The target is a post-transcriptional regulator from Enterococcus.

Target sequence: MKWWEKWYFGKSLRQKLSEFHGAGYEHVTIAELWEYCQWLWSKKKVQKKSEQRQLLQQVTPYDFFDYQQIQIRTHQESLQEMEDFSDLF

Starting antibody Fv: VH: EVQLVESGGGLVQPGGSLRLSCAASGFTFSDSFMNWVRQAPGKGLEWVGEIEIKADDGTTHYAESVKGRFTISRDDSKNSLYLQMNSLKTEDTAVYYCARPWPPLGDDLSEEERKNPWGQGTTVTVSS VL: DIVMTQTPLSLSVTPGQPASISCKSSQSLQVSEDITLLNWVLQKPGQSPQRLIYEVSKRDSGVPDRFSGSGSGTDFTLKISRVEAEDVGVYYCMQLKDNITFGQGTKLEIK

Modelled complex:
Amino acid sequence: MKWWEKWYFGKSLRQKLSEFHGAGYEHVTIAELWEYCQWLWSKKKVQKKSEQRQLLQQVTPYDFFDYQQIQIRTHQESLQEMEDFSDLF
Amino acid sequence: EVQLVESGGGLVQPGGSLRLSCAASGFTFSDSFMNWVRQAPGKGLEWVGEIEIKADDGTTHYAESVKGRFTISRDDSKNSLYLQMNSLKTEDTAVYYCARPWPPLGDDLSEEERKNPWGQGTTVTVSS
Amino acid sequence: DIVMTQTPLSLSVTPGQPASISCKSSQSLQVSEDITLLNWVLQKPGQSPQRLIYEVSKRDSGVPDRFSGSGSGTDFTLKISRVEAEDVGVYYCMQLKDNITFGQGTKLEIK
């Protein structure tokens, strides 16, 4: 995170992380949550930082873990494609 | 109420060392980036440095004029900010303020979070 | 570092008259479509500095509406619509995009 991003989003990120930890997801980190938020803002094409912060406040553990499952599946599909090419040797 | 109180200023010779303290109250100190700003006699404001919160590993940033000589630290259990000044020069003569420089960015912040407190300052004089 | 340049450096104003202070930055202070990291600070005689304006144009609590900030990118202005005796002091613009740097200050005096 850039310095001004830590200012602008830091409180909202820490509050959201505390919400996740209070719901039993103690392993979630600021870095993971930040990565998800950046993906979400890009996916929804939200460019205004005030709207981005509002969207962050609406993030749920369900949506976060749904994102992580998509990323895991995409990685597994890429590895399967690499394995399909290994038979050439 | 929100307050910042600096202490530890005084007279010191060139090449000497001094440690400034800032006692904070009335806000969540552990959630605040904290800064030192100085003002030489008859001159304008000059930023000295910043320390981030412990959640960001307490990263410090310094103005080039003090880098390598000054060290900012914090103790969140005591709501205190510190400035260790080493290898002091006559050019370091100033009133030193601790500050929470800003901003609440956005309109969803509490009144406490919107405040921009500066201390009353502590005077450092570096003279032979 | 981002250099902040204020003009004028000294201003003498008759009470009730307007005042205008210009601030220019060496780089854009806009960090997003809706955020520009420029503040105005006032240091009254014998006092510590205090913030007047944040994010270019937003007044702090308790700041009279005769103070207004404007500008974008690299060019910013603080205006006082009607100067009062309590407005005397040194006004600084201040950027928070990359570290913190201040303008040289503008001393406002009553003529």

All structures and binding effects here are model predictions, not experimental measurements.

The first round tries L:L37V (H: and L: mark the binder's heavy and light chains, target residues have no prefix, and each chain is numbered sequentially). This CDR-L1 leucine rests against W4. The predicted binding call is unchanged, so the starting Fv remains the working design. The shorter valine has no lasting contact with the target, while CDR-H3 rearranges its contacts around W7, which may offset the loss.

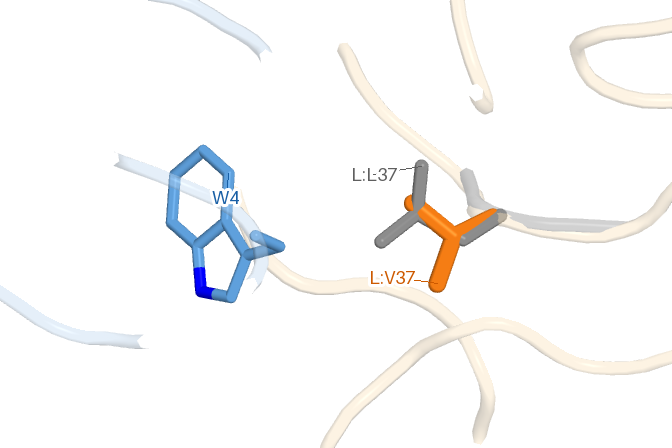
L:L37V beside W4, with the old side chain in gray, the new one in orange and the target in blue. Only one of the repeated predictions is pictured each time, with dashes for its possible hydrogen bonds; only those that persist from model to model count as bonds in the text.

Round two combines H:D56S, H:W102Y and H:E113D. H:D56 in CDR-H2 lies against K6, while in CDR-H3, H:W102 touches W7 and H:E113 forms a salt bridge with K11. As for this trio, the binder ends up binding worse in the model, and the edits are dropped. The complex cannot be placed reliably, so there are no new contacts to read and no way to blame any one edit.

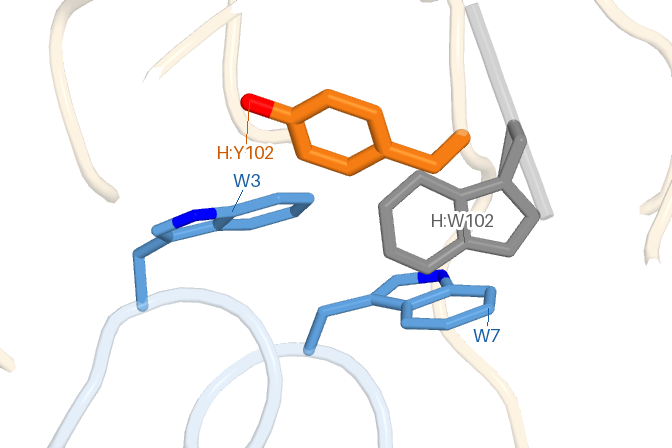
H:W102Y with target residues W3 and W7.

Round three is H:D107Y, at a CDR-H3 aspartate that only grazes R53. The computed effect is neutral for binding, and the aspartate stays. The tyrosine finds no steady partner, so the swap probably gives up little and adds little.

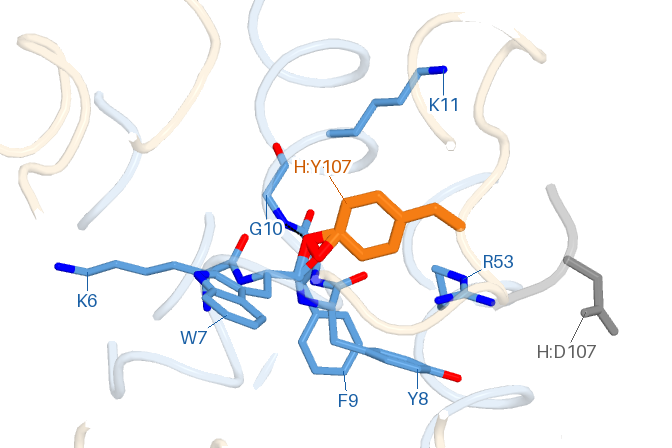
H:D107Y with the target stretch K6 to K11 and R53, the old binder overlaid on the new pose.

Round four tries H:L105F in the same loop. The leucine leans on Y8, and its backbone hydrogen-bonds to R53. Were the binder to take on this edit, the expected result would be no change in binding, so it is left out. The phenylalanine reaches both W7 and Y8, but the bond to R53 disappears, as does the contact of H:W102 with W7. That looks like an even trade.

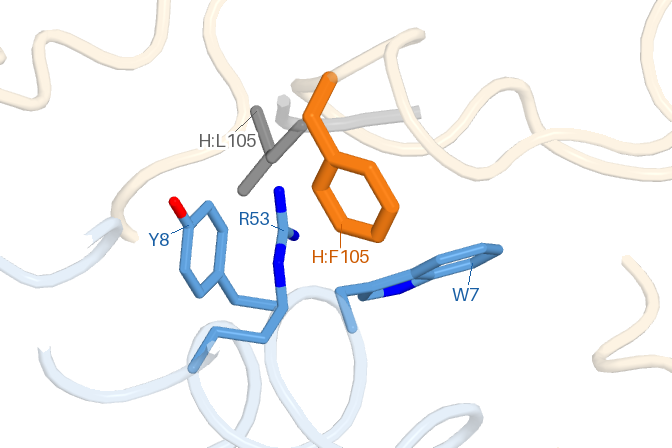
H:L105F among W7, Y8 and R53.

Round five moves to CDR-H1 with H:D31A, where the aspartate just brushes R14. The edit makes predicted binding no different and is not kept. Alanine has no sustained contact here, which suggests that the aspartate gains little from merely being near an arginine.

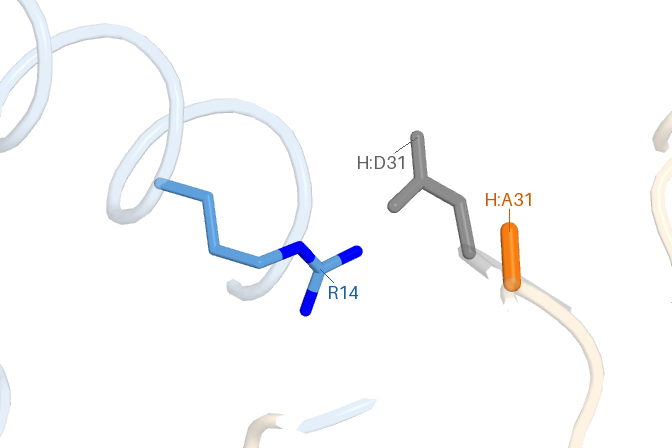
H:D31A next to R14.

Round six is H:D56F, replacing the CDR-H2 aspartate that lies against K6. The model's call is improved binding, and H:F56 enters the working design. The ring keeps K6 and also meets M1, G10 and I30. Elsewhere, H:P101 and H:P104 replace H:W102 against W7, and H:D107 gains a salt bridge to R53. The likely reason for the gain is that this patch is largely nonpolar. Methionine, isoleucine, the carbon stem of a lysine and the backbone left exposed by a glycine offer a ring plenty to cover, whereas a carboxylate is costly to strip of water.

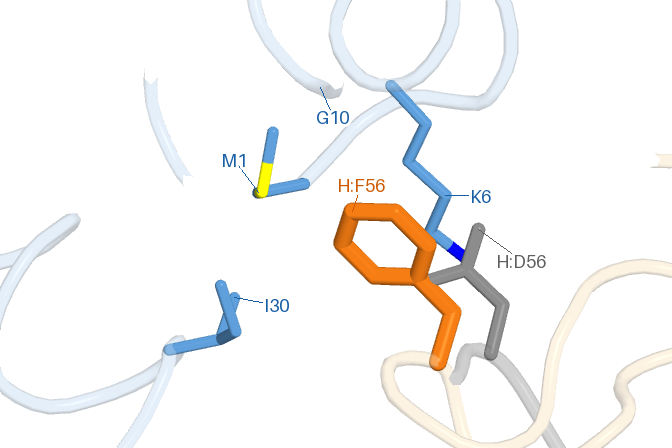
H:D56F with M1, K6, G10 and I30.

Round seven tries H:P104Y, at a CDR-H3 proline that now touches W7. With this edit, the binder is predicted to end up binding about as well as before, and the proline stays. Tyrosine also lies against W7, and H:D31 picks up a backbone hydrogen bond with R14. The larger side chain finds no new partner of its own, which may be why it brings no benefit.

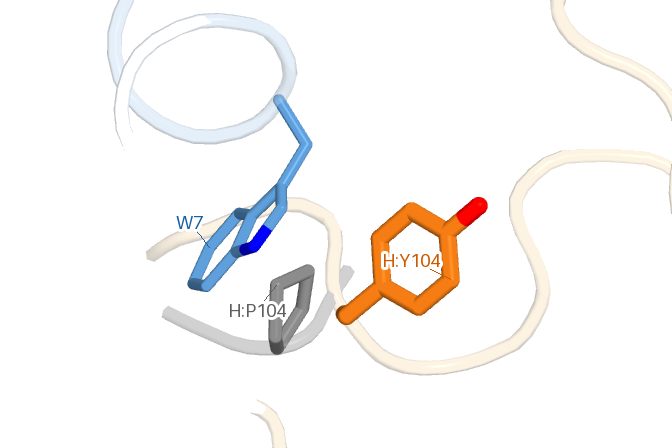
H:P104Y beside W7.

Round eight is H:D107E, lengthening the acid that now pairs with R53. The modelled effect on binding is neutral, so the working design keeps aspartate. Glutamate forms the same salt bridge, presumably because the flexible arginine can accommodate either length.

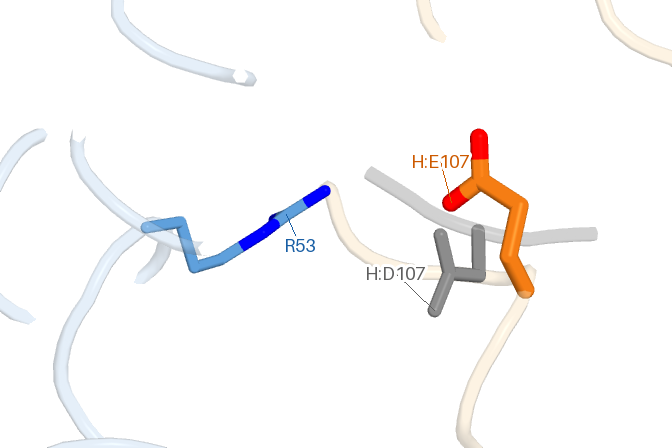
H:D107E and target residue R53.

Round nine tries L:I35L in CDR-L1, where the isoleucine sits against W4, Y8 and K49. Give the binder this edit and the predicted result is an improvement in binding, so L:L35 is carried forward. Leucine touches the very same residues, so the contacts don't explain the gain. Moving the branch point one carbon outward may simply let the side chain settle better against the aromatic rings.

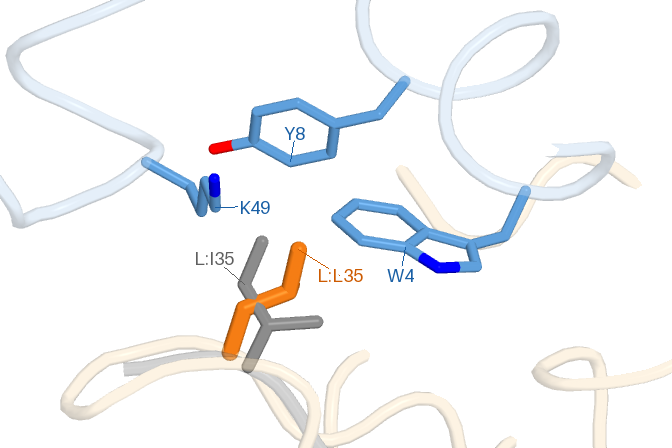
L:I35L among W4, Y8 and K49.

Round ten brings H:F33Y, H:T59E and H:P101W, one in each heavy-chain CDR. H:F33 contacts K6 and W7, H:T59 has a glancing contact with K6, and H:P101 rests on W7. Together they make computed binding no different, and none is kept. H:Y33 adds a hydrogen bond to the K6 backbone, H:E59 forms a salt bridge with K6, and H:W101 reaches W3 as well as W7. H:D31 also pairs with R14. New polar contacts have to pay for the water they displace, which may be why this busier interface fares no better.

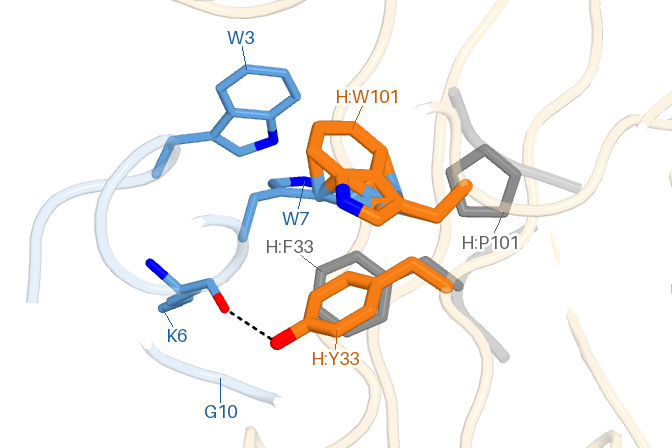
H:F33Y and H:P101W with W3, K6, W7 and G10.

Round eleven combines H:D31I in CDR-H1 with H:E50I and H:A55L in CDR-H2. H:D31 hardly reaches R14, H:E50 hydrogen-bonds to W3 and lies against W3 and W7, and H:A55 only skims I30. Binding is predicted to improve on the working design, and all three edits go forward. H:I31 now rests along R14, H:I50 keeps both tryptophans without the hydrogen bond, and H:L55 spans R14 and I30. In exchange, H:I53 lets go of R14 and H:F56 of I30. Fuller cover of nonpolar surface, including the arginine's stem, is a plausible cause, though the round cannot say which edit supplies the gain.

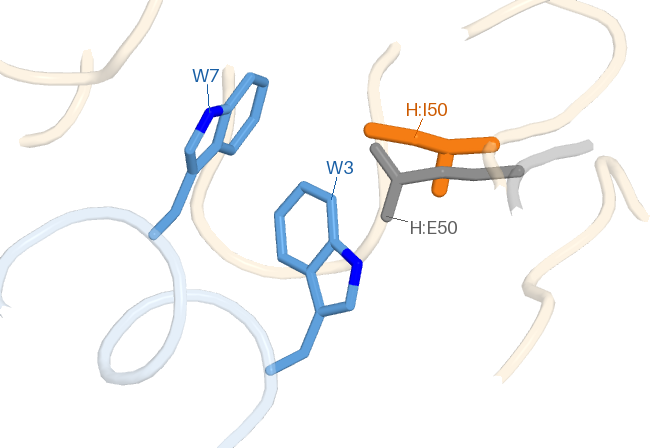
H:E50I beside W3 and W7.

Round twelve pairs H:L105I with H:N116S, both in CDR-H3. The leucine currently touches Y8 and R53, and the asparagine has no regular contact with the target. As for this pair, the binder ends up binding better in the model, and both join the working design. H:I105 adds W7 while holding Y8 and R53, and H:S116 stays clear of the target. H:L109 comes against K11, while H:P104 leaves Y8 and L:I100 leaves W7. Either closer packing or a shift in loop shape could be responsible, and neither edit is tested alone.

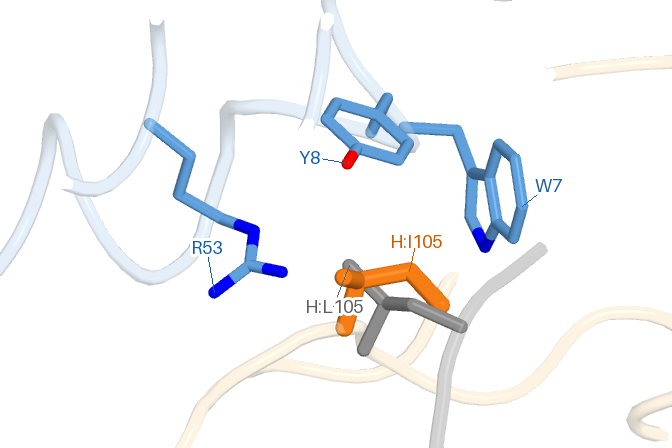
H:L105I with W7, Y8 and R53.

Round thirteen is H:L55R, at a leucine that by now nestles against L13, R14 and I30. The predicted effect is strongly unfavorable for binding, and the leucine stays. Arginine retains only I30, and nearby H:E52 loses its packing against K6. The edit probably costs twice over, removing a good hydrophobic fit and putting a positive charge close to R14.

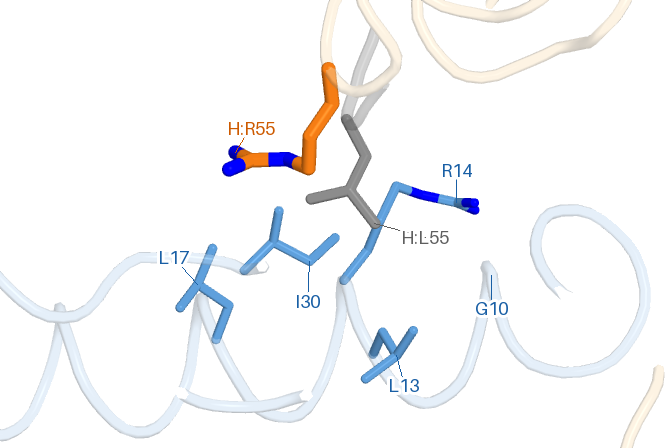
H:L55R with G10, L13, R14, L17 and I30.

Round fourteen tries H:I31M, H:F56N and H:P103E. H:I31 lies along K11 and R14, H:F56 covers M1, K6 and G10, and H:P103 in CDR-H3 makes a backbone hydrogen bond to W7. Were the binder to take these on, the expected result would be weaker binding, so they are discarded. Methionine keeps only R14, asparagine scarcely meets K6, and glutamate has no stable contact. H:F33 also slips off K6. Every edited position gives something up, so any of them could contribute to the decline.

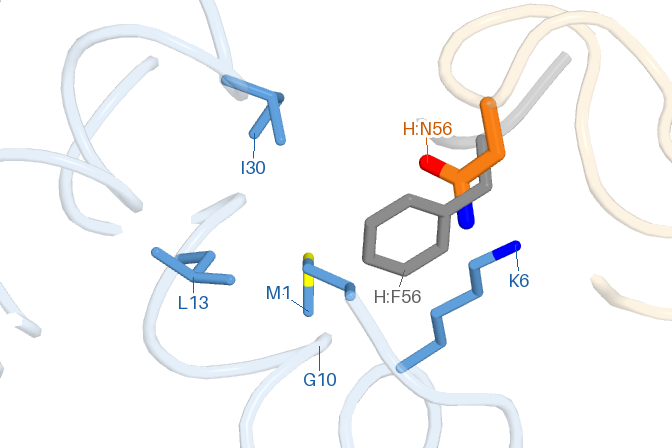
H:F56N with M1, K6, G10, L13 and I30.

Round fifteen tests H:F56D alone, putting the original aspartate in place of the ring over M1, K6 and G10. The edit makes predicted binding weaker, and the phenylalanine is retained. Aspartate keeps no steady hold on the target, and H:I31 loses R14. This mirrors round six in a different background and supports the idea that the patch prefers a large nonpolar side chain.

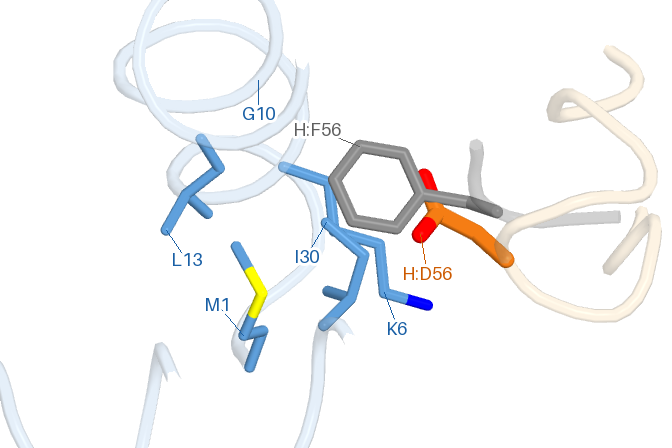
H:F56D shown against M1, K6, G10, L13 and I30.

Round sixteen combines H:L109D in CDR-H3 with L:I100T in CDR-L3. The leucine leans on K11, and the isoleucine is at the fringe of W3. The computed call is unchanged binding, so the working design stands. H:D109 forms a salt bridge with K11, L:T100 remains marginal at W3, and CDR-H3 picks up contacts with Y8, K11 and R53. Lysine offers both a greasy stem and a charged tip, and engaging either may be worth about the same here.

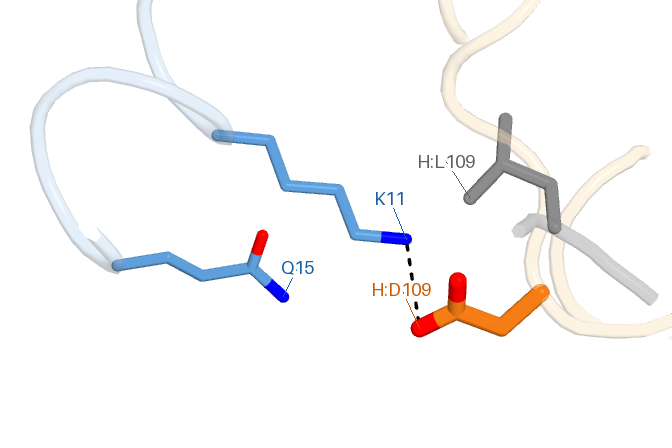
H:L109D near K11 and Q15.

The best design overall is the one from round twelve, which is predicted to bind far better than the start and has a confidently modelled interface. It carries H:D31I, H:E50I, H:A55L, H:D56F, H:L105I, H:N116S and L:I35L.

Final sequence: VH: EVQLVESGGGLVQPGGSLRLSCAASGFTFSISFMNWVRQAPGKGLEWVGIIEIKLFDGTTHYAESVKGRFTISRDDSKNSLYLQMNSLKTEDTAVYYCARPWPPIGDDLSEEERKSPWGQGTTVTVSS VL: DIVMTQTPLSLSVTPGQPASISCKSSQSLQVSEDLTLLNWVLQKPGQSPQRLIYEVSKRDSGVPDRFSGSGSGTDFTLKISRVEAEDVGVYYCMQLKDNITFGQGTKLEIK

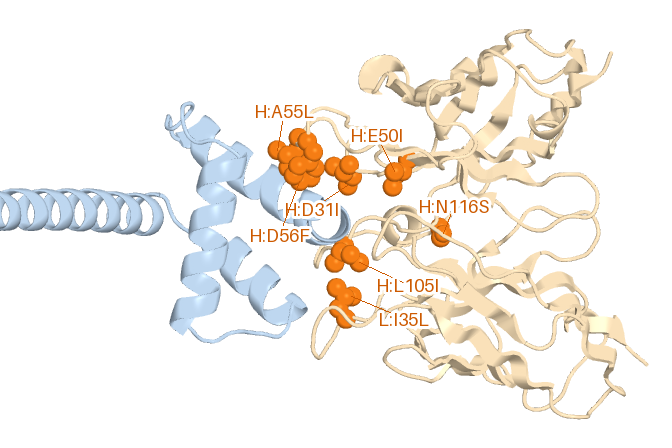
The whole final complex, with the target in pale blue, the binder in pale orange and the side chains that differ from the start as orange spheres.

What the predictions favor against this target is nonpolar cover for the helix bearing W3, W4, W7 and Y8, and for the neighboring patch of M1, G10, L13 and I30. The clearest preferences, each backed by a single edit, are phenylalanine over aspartate at H:56, leucine over arginine at H:55, and leucine over isoleucine at L:35. Isoleucines at H:31, H:50 and H:105 fit the same picture, though their support comes from combined edits. H:F33, H:W102, L:V31, L:L37 and L:L96 add further cover for the tryptophans.

Around that core, the favored design keeps acids facing the target's basic residues: H:E52 with K6, H:D107 with R53 and H:D108 with K11. L:D34 hydrogen-bonds to K49 and S50, and the CDR-H3 backbone to W7. Rounds that introduce acids to form further salt bridges, or put larger aromatics at H:101, H:104, H:105 or H:107, bring no predicted gain. The things to avoid, by these predictions, are a small polar or acidic residue at H:56 and, above all, arginine in place of the leucine at H:55.